Client: The target is a pili assembly chaperone N-terminal domain-containing protein.

Target sequence: MASTCRGFVATSLCCIAALHTGAAHAAALQVTPIRLDLAADRPAAVLTLHNVGTTPLNAQVRVFAWSQSADEDHLERTDDIVASPPIVQVAPGADQTVRILRVAKGEVSAEETYRLLIDEIPNGQSADATGVRMQLRYSVPVFVGAPPDGKPPALQFALERTAPDGATQGSAPPATALMLRAVNHDATHAQLSKVKLTWHDGQSTLLTPGLLGYALPHATRRWPIANAPADAREATLSVVVNGQPVTARVRVESGAATPADSAPAR

Starting nanobody: QVQLQESGGGLVQPGGSLRLSCAASGFTISSYHMRWYRQAPGEEREFVAFIYRGSSYTNYADSVKGRFTISRDNGKNTLYLQMNSLKPEDTAVYFCVAMDQNYIESWGQGTQVTVSS

The predicted pose of the binder on its target:
């Protein structure tokens, strides 16, 4: 008869203790939707903050005017759009509604572009007072007065071959970068997604299966292309612009001061 | 779960070097835009360095160009910041930040760098 009739309960407690010490902090804040569209005649929307964590979280919502220049996004404080409430505590498992309202005087005469920054703030601390350690930040685009779905904005696409500025500062030698350039000639934003280049040899480079980024009205944007053929001269671009598939032929141009007499891509 | 853990901070003399590491778990680091930020006491956080998802494209704040190098090792799923020619004004907490395709940023806990004699 084995004398070990019930002595192993302690082994189970050790496994539980090991699992307990492995519980690392995880991001708790979820934000929906991830873009807001405000109609010109009713410029209001709702943002939902959801706490999926086990402790209360504090969140701050700030609004910025959004523009683009020199391949950079620029955010500037604004009073044109208000978030109400701008600071909240959200209980574990709970939702909090934040109203987003255009309060600027005057009618919407052209598309306006903003971003919300939604920051998770450590419990009991202010971002202004103590150098808050933020765990998540959402940057949510807000478009006011965008036209209804229809024709995508006219984008001019090209490839550019330039030396990347940052590559000269790494441990590797400088490398020539191939960039996808988009110029938005229209007065509405372009959202670019599902971006793929097919090269002359039939091979392809996937820039992203999801969101690539935005070209705001009248902006020029550039995105690096990884793993492009060294001798690339042209490609077929497949892209989704504002939910609509677009195919264009693109050719390599020199960076900077591109001559005006290039053949139109479409 | 998405996690970022910085390490490699410490006390160093002016002109010295440090290498910061940011170990990532719960995601593939090369699929994200990766950044370093820093924050000195009583100041707002400041951009330091950027590496584009899936490429070798990098960008730096003017104050660190030529002295700092951002890189990643996909085999170790780790982001690095090599800091050379350190100055007292480089004293700060350094944060590793990952941004996904939906503009959601995840921030690490930070590692302290102190440059003083």
């Amino acid at each position: 008869m084995a004398s070990t009739c019930r002595g192993f309960v302690a082994t189970s407690l050790c496994c539980i203790a090991a699992l307990h010490t492995g519980a690392a902090h995880a991001a708790a804040l979820q934000v929906t939707p991830i873009r807001l569209d405000l109609a010109a005649d009713r410029p209001a929307a709702v943002l939902t903050l959801h706490n999926v964590g086990t402790t209360p979280l504090n969140a701050q919502v700030r609004v910025f005017a959004w523009s683009q220049s020199a391949d950079e996004d620029h955010l500037e404080r604004t009073d044109d759009i208000v978030a109400s409430p701008p600071i909240v505590q959200v209980a574990p498992g709970a939702d909090q509604t934040v109203r987003i309202l255009r309060v600027a005087k005057g009618e919407v005469s052209a598309e306006e572009t903003y971003r919300l920054l939604i920051d998770e703030i450590p419990n009991g601390q202010s971002a202004d007072a103590t150098g808050v350690r933020m765990q998540l930040r959402y940057s949510v685009p807000v478009f006011v007065g965008a036209p209804p779905d229809g024709k995508p904005p006219a984008l001019q696409f090209a490839l550019e071959r330039t030396a990347p500025d940052g590559a000269t500062q790494g441990s590797a030698p400088p490398a020539t970068a191939l960039m996808l350039r988009a110029v938005n000639h229209d007065a509405t934003h372009a959202q670019l997604s599902k971006v793929k280049l097919t090269w002359h040899d039939g091979q392809s480079t996937l820039l992203t299966p999801g969101l690539l980024g935005y070209a705001l009205p009248h902006a020029t944007r550039r995105w690096p292309i990884a793993n492009a053929p060294a001798d690339a001269r042209e490609a077929t671009l497949s892209v989704v612009v504002n939910g609509q598939p677009v195919t264009a032929r693109v050719r390599v141009e020199s960076g900077a001061a591109t001559p005006a007499d290039s053949a139109p891509a479409r | 779960q998405v996690q970022l853990q910085e390490s490699g901070g410490g006390l160093v003399q002016p002109g010295g070097s440090l290498r910061l590491s940011c170990a990532a778990s719960g995601f593939t680091i090369s699929s994200y835009h990766m950044r370093w930020y820093r924050q000195a006491p009583g100041e707002e956080r400041e951009f330091v360095a950027f590496i584009y998802r899936g490429s070798s494209y990098t960008n730096y704040a003017d104050s660190v160009k030529g002295r700092f190098t951002i890189s990643r090792d996909n085999g170790k799923n780790t982001l690095y910041l090599q800091m050379n020619s350190l100055k007292p004004e480089d004293t700060a907490v350094y944060f590793c930040v990952a941004m996904d395709q939906n503009y959601i940023e995840s921030w690490g806990q930070g590692t302290q760098v102190t440059v003083s004699s």

Consultant: All the structures and outcomes discussed here are model predictions, not experimental measurements.

Client: The first design carries Y52I in CDR2, where the tyrosine rests against the target's P224. How does it fare?

Consultant: It scores far below the starting design, and the nanobody has no reliable predicted placement. Aromatic rings often stack well on proline, so isoleucine probably lacks the flat face this spot suits.

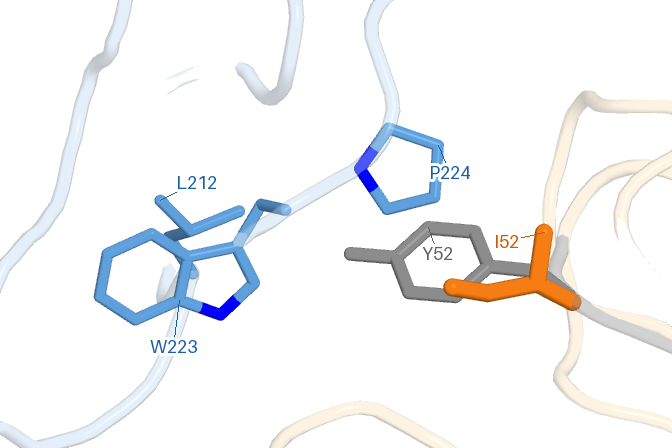
Y52I overlaid on the earlier pose, with the old side chain gray, the new one orange, and target residues L212, W223 and P224 blue. Each close-up shows one of several predicted models, with close polar atoms joined by dashes; the text follows the consensus of the predictions, so the two can differ.

Client: What about N102T in CDR3? The asparagine lies against the target's I34.

Consultant: This design comes out far behind the start in the prediction, without a trustworthy pose. Threonine branches next to the backbone and may disturb the loop's shape, though that is a guess.

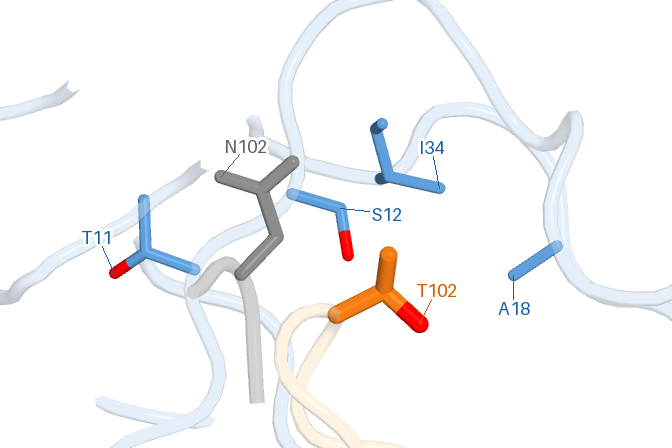
N102T with target residues T11, S12, A18 and I34.

Client: Further along CDR3, S106 only grazes the target's Q135 and L136. What does S106D do?

Consultant: It drops the design far below the start and leaves its placement uncertain. Such light contacts don't explain that. The binder's neighboring E105 and W107 form backbone hydrogen bonds with the target's R137 and Q135, so aspartate, a poor strand former, may upset that pairing.

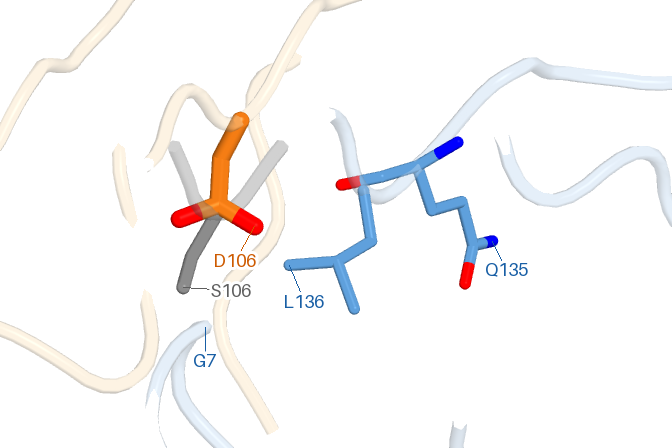
S106D with target residues G7, Q135 and L136.

Client: Q101, also in CDR3, brushes the target's T208, G210 and L211. How does Q101Y compare?

Consultant: It comes out behind the start. The tyrosine packs against the target's P209 and the pose shifts. The binder's R45 gains a hydrogen bond to the target's Q135, while its Y103 loses packing against the target's S139. Making room for the ring may cost more than the new contacts return.

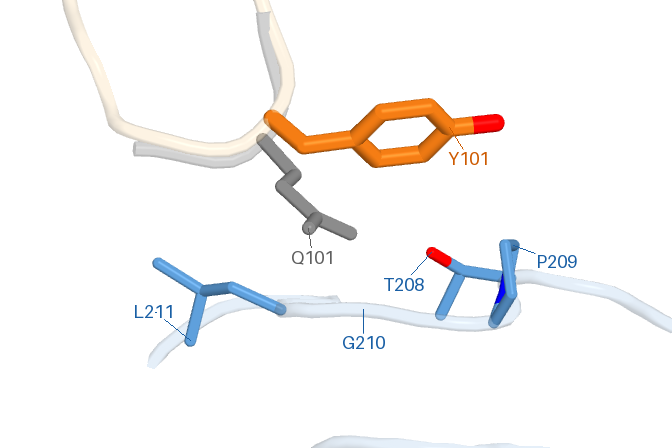
Q101Y with target residues T208, P209, G210 and L211.

Client: Y103 in CDR3 sits against the target's R115, S139, L211 and Y214, and shares a backbone hydrogen bond with S139. What happens with Y103I?

Consultant: The prediction puts it far behind the start, with no dependable pose. A short, branched hydrophobic side chain probably fits poorly in this partly charged patch.

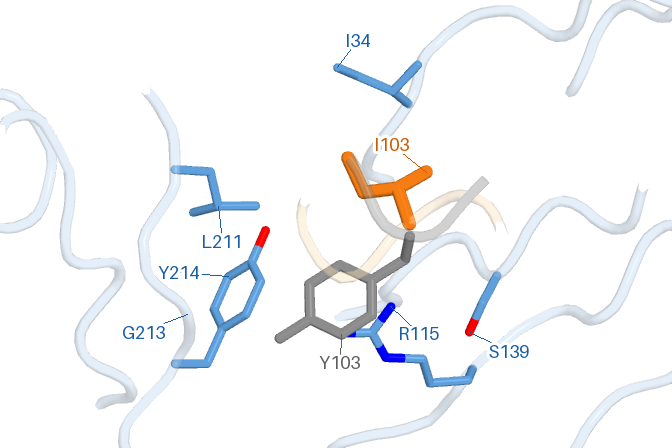
Y103I with target residues including R115, S139, L211 and Y214.

Client: Back in CDR2, Y57 lies on the target's M179 and P224. How about Y57I?

Consultant: That scores far below the start too, and no convincing complex emerges. Isoleucine is hydrophobic, but it may be unable to cover the methionine and proline as a broad ring does.

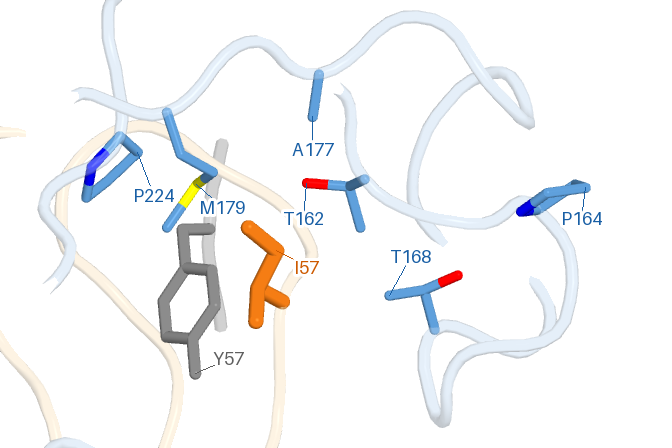
Y57I with target residues including A177, M179 and P224.

Client: Nearby in CDR2, S55 just reaches the target's P224 and A226. What comes of S55N?

Consultant: It falls far behind the start, which is still the running best. With no reliable pose I can only infer a cause: a larger, polar amide may sit badly beside those nonpolar side chains.

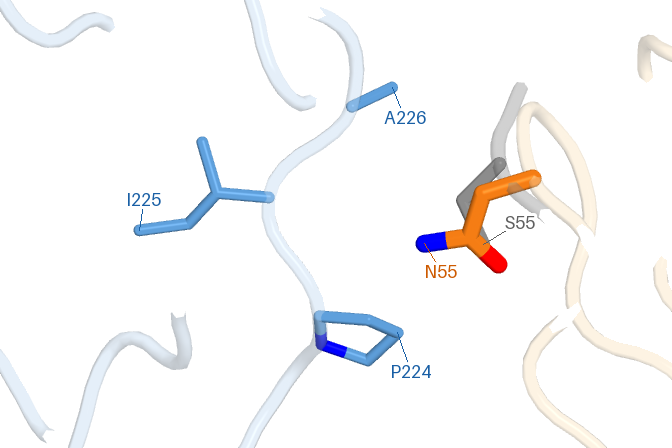
S55N with target residues P224, I225 and A226.

Client: Q101E changes the CDR3 glutamine that skims the target's T208, G210 and L211. Where does it land?

Consultant: It comes out ahead in the prediction and becomes the running best, so Q101E is carried forward. The glutamate forms a hydrogen bond with the target's T208 and packs against G210. The pose shifts, and the binder's framework Q109 meets the target's R133. Glutamate is about the size of glutamine but a stronger hydrogen bond acceptor, which plausibly suits the threonine.

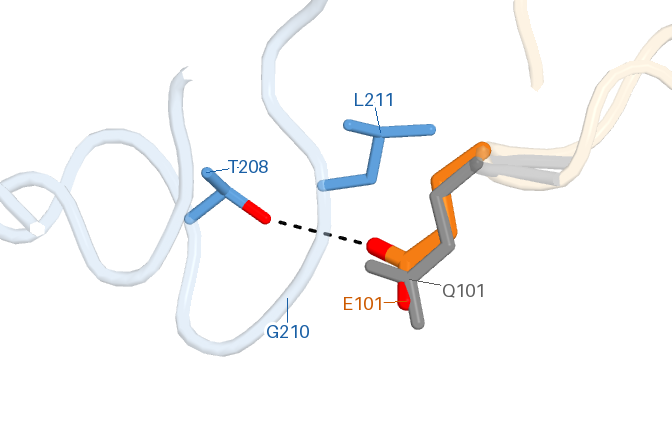
Q101E with target residues T208, G210 and L211.

Client: On that background, what does Y57K do to the CDR2 contact with the target's M179 and P224?

Consultant: The design scores far below the running best and cannot be placed with confidence. Flexible, charged lysine is probably a poor substitute for a ring on this nonpolar surface.

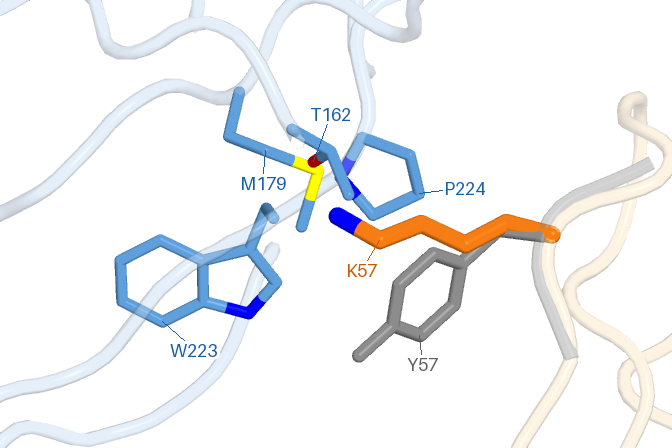
Y57K overlaid on the earlier pose, with target residues T162, M179, W223 and P224.

Client: And Y57W, replacing the same tyrosine on the target's M179 and P224?

Consultant: It comes out about level, so the running best keeps tyrosine. Tryptophan retains both contacts and also reaches the target's T258 and P259. In a shifted pose, the binder's L4 and Y37 touch the target's M134 and P264 respectively, and its R35 forms a hydrogen bond to the backbone of the target's D261. These additions bring no clear gain. Taken with isoleucine and lysine, this suggests that an aromatic ring is what matters here.

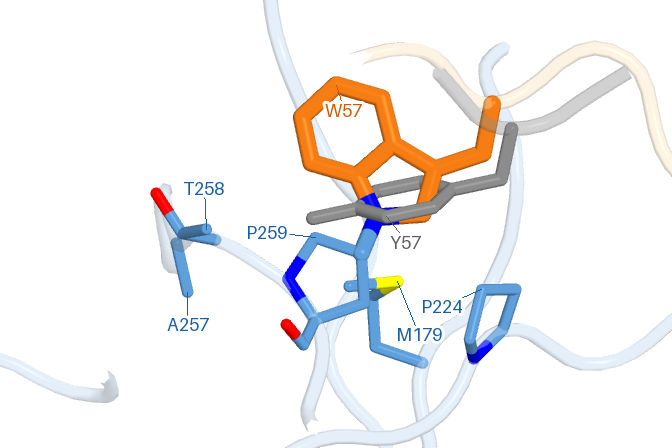
Y57W with target residues M179, P224, A257, T258 and P259.

Client: What about S55T, at the CDR2 serine that lightly touches the target's P224 and A226?

Consultant: This one scores above the running best and replaces it, so S55T joins Q101E. The pose shifts, and threonine packs against both target residues. Its extra methyl group likely fills a small nonpolar gap that asparagine's polar amide would not suit.

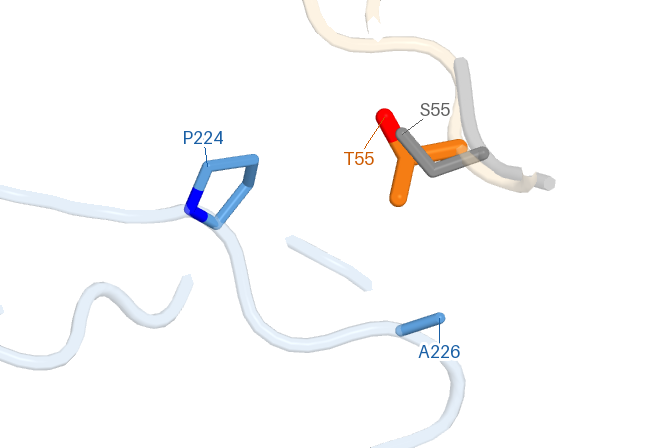
S55T with target residues P224 and A226.

Client: With both mutations in place, how does Y103M do? The CDR3 tyrosine still contacts the target's R115, S139, L211 and Y214.

Consultant: It comes out behind the running best. Methionine keeps the packing against the target's R115, L211 and Y214, but loses both the packing and the backbone hydrogen bond at S139. Hydrophobic contact alone seems insufficient to hold this part of the loop in place.

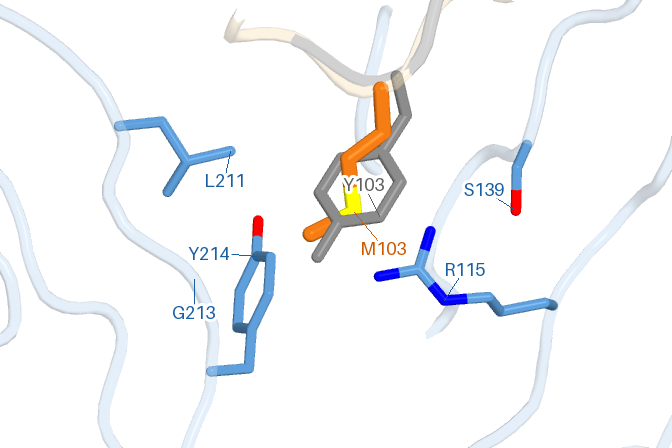
Y103M with target residues R115, S139, L211, G213 and Y214.

Client: Y103E puts an acid where that ring meets the target's R115, S139, L211 and Y214. What is the result?

Consultant: It roughly ties with the running best and is not carried forward. Glutamate forms a salt bridge with the target's R115, keeps the backbone bond to S139 and still touches L211. Elsewhere, the binder's Y60 meets the target's D165, but its E101 loses hold of the target's T208 and G210. The charge pairing may just offset those losses and the missing ring.

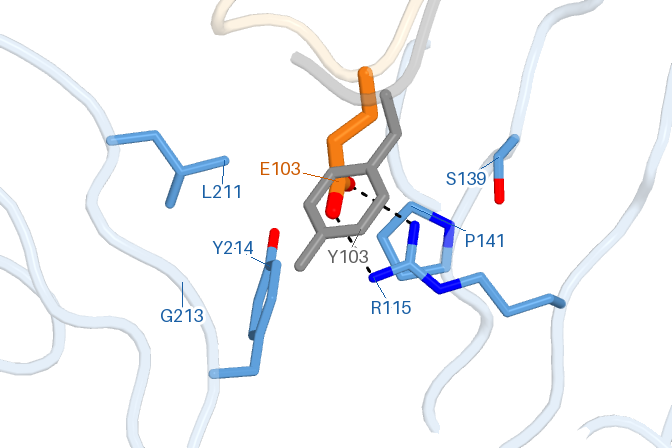
Y103E with target residues including R115, S139, L211 and Y214.

Client: S56 in CDR2 makes only glancing contact with the target's T176. How does S56G fare?

Consultant: It scores far below the running best. Glycine has no persistent target contact, the pose shifts, and the binder's Q109 leaves the target's R133. The contacts hardly explain so large a drop; glycine may make the loop too flexible.

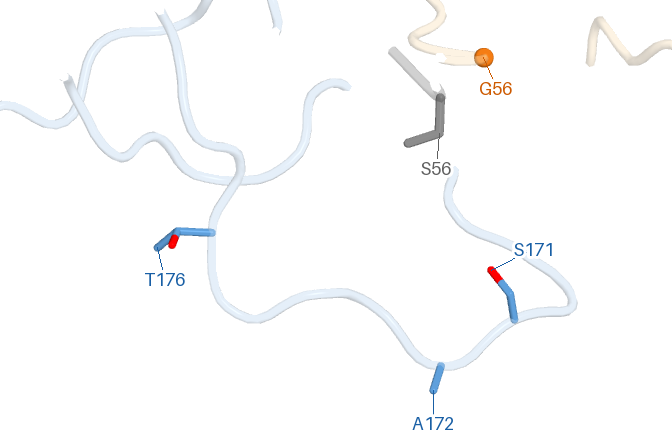
S56G with target residues S171, A172 and T176.

Client: And S56N, at the same serine beside the target's T176?

Consultant: The prediction is essentially unchanged, and serine stays. Asparagine also makes no lasting target contact, and the pose again shifts, parting the binder's Q109 from the target's R133. That shared loss is therefore unlikely to explain glycine's result, which points more toward loop shape.

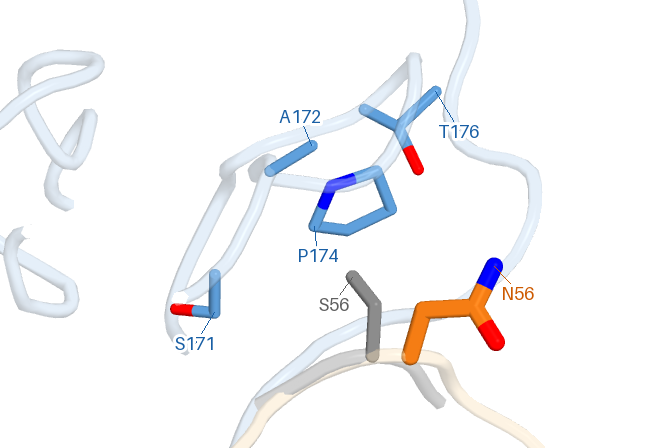
S56N with target residues S171, A172, P174 and T176.

Client: What does Y103D do in place of the CDR3 ring that lies against the target's R115, S139, L211 and Y214?

Consultant: It comes out behind the running best. Aspartate makes the salt bridge with the target's R115 and keeps the backbone bond to S139, but lacks glutamate's contact with L211. As the pose shifts, the binder's K65 forms a salt bridge with the target's D165, while its E101 again loses the target's T208 and G210. The shorter acid probably cannot pair with the arginine and reach the leucine at once.

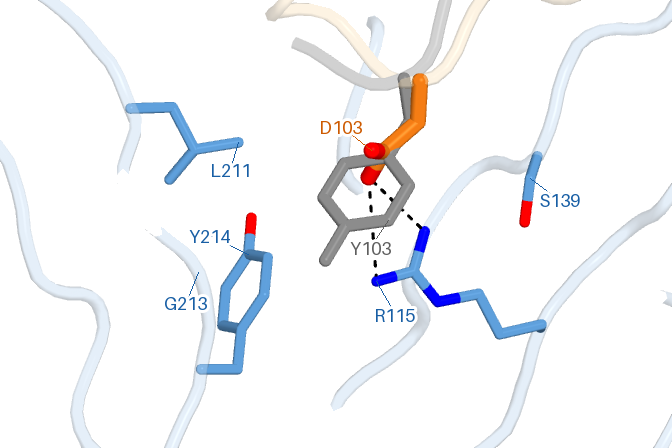
Y103D with target residues R115, S139, L211, G213 and Y214.

Client: Which design is best overall?

Consultant: The one carrying Q101E and S55T. It scores far above the start, although its predicted interface is only moderately confident.

Its sequence: QVQLQESGGGLVQPGGSLRLSCAASGFTISSYHMRWYRQAPGEEREFVAFIYRGTSYTNYADSVKGRFTISRDNGKNTLYLQMNSLKPEDTAVYFCVAMDENYIESWGQGTQVTVSS

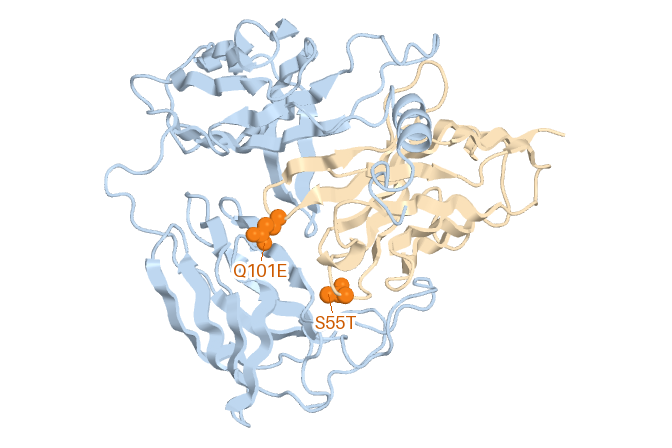
The whole final complex, with the target pale blue, the binder pale orange, and the side chains from S55T and Q101E as orange spheres.

Client: So what does this target want from a binder?

Consultant: The predictions favor backbone pairing along a target strand, with the binder's Y103, E105 and W107 bonded to the target's S139, R137 and Q135, and its I104 against the target's Y138. At binder position 103 they favor tyrosine or, about equally, glutamate, both of which keep that pairing and reach the target's L211. Methionine, aspartate and especially isoleucine fall behind. At binder position 101, glutamate is preferred to glutamine or bulky tyrosine, and it joins the binder's R53 in hydrogen bonding to the target's T208.

In CDR2, the predictions favor rings and close packing around the target's P224: tyrosine at 52, tyrosine or tryptophan at 57, and a compact threonine at 55. They disfavor isoleucine at either aromatic position, lysine at 57 and asparagine at 55. They also argue against N102T, S106D and S56G, so a binder residue that makes little contact is not necessarily free to change.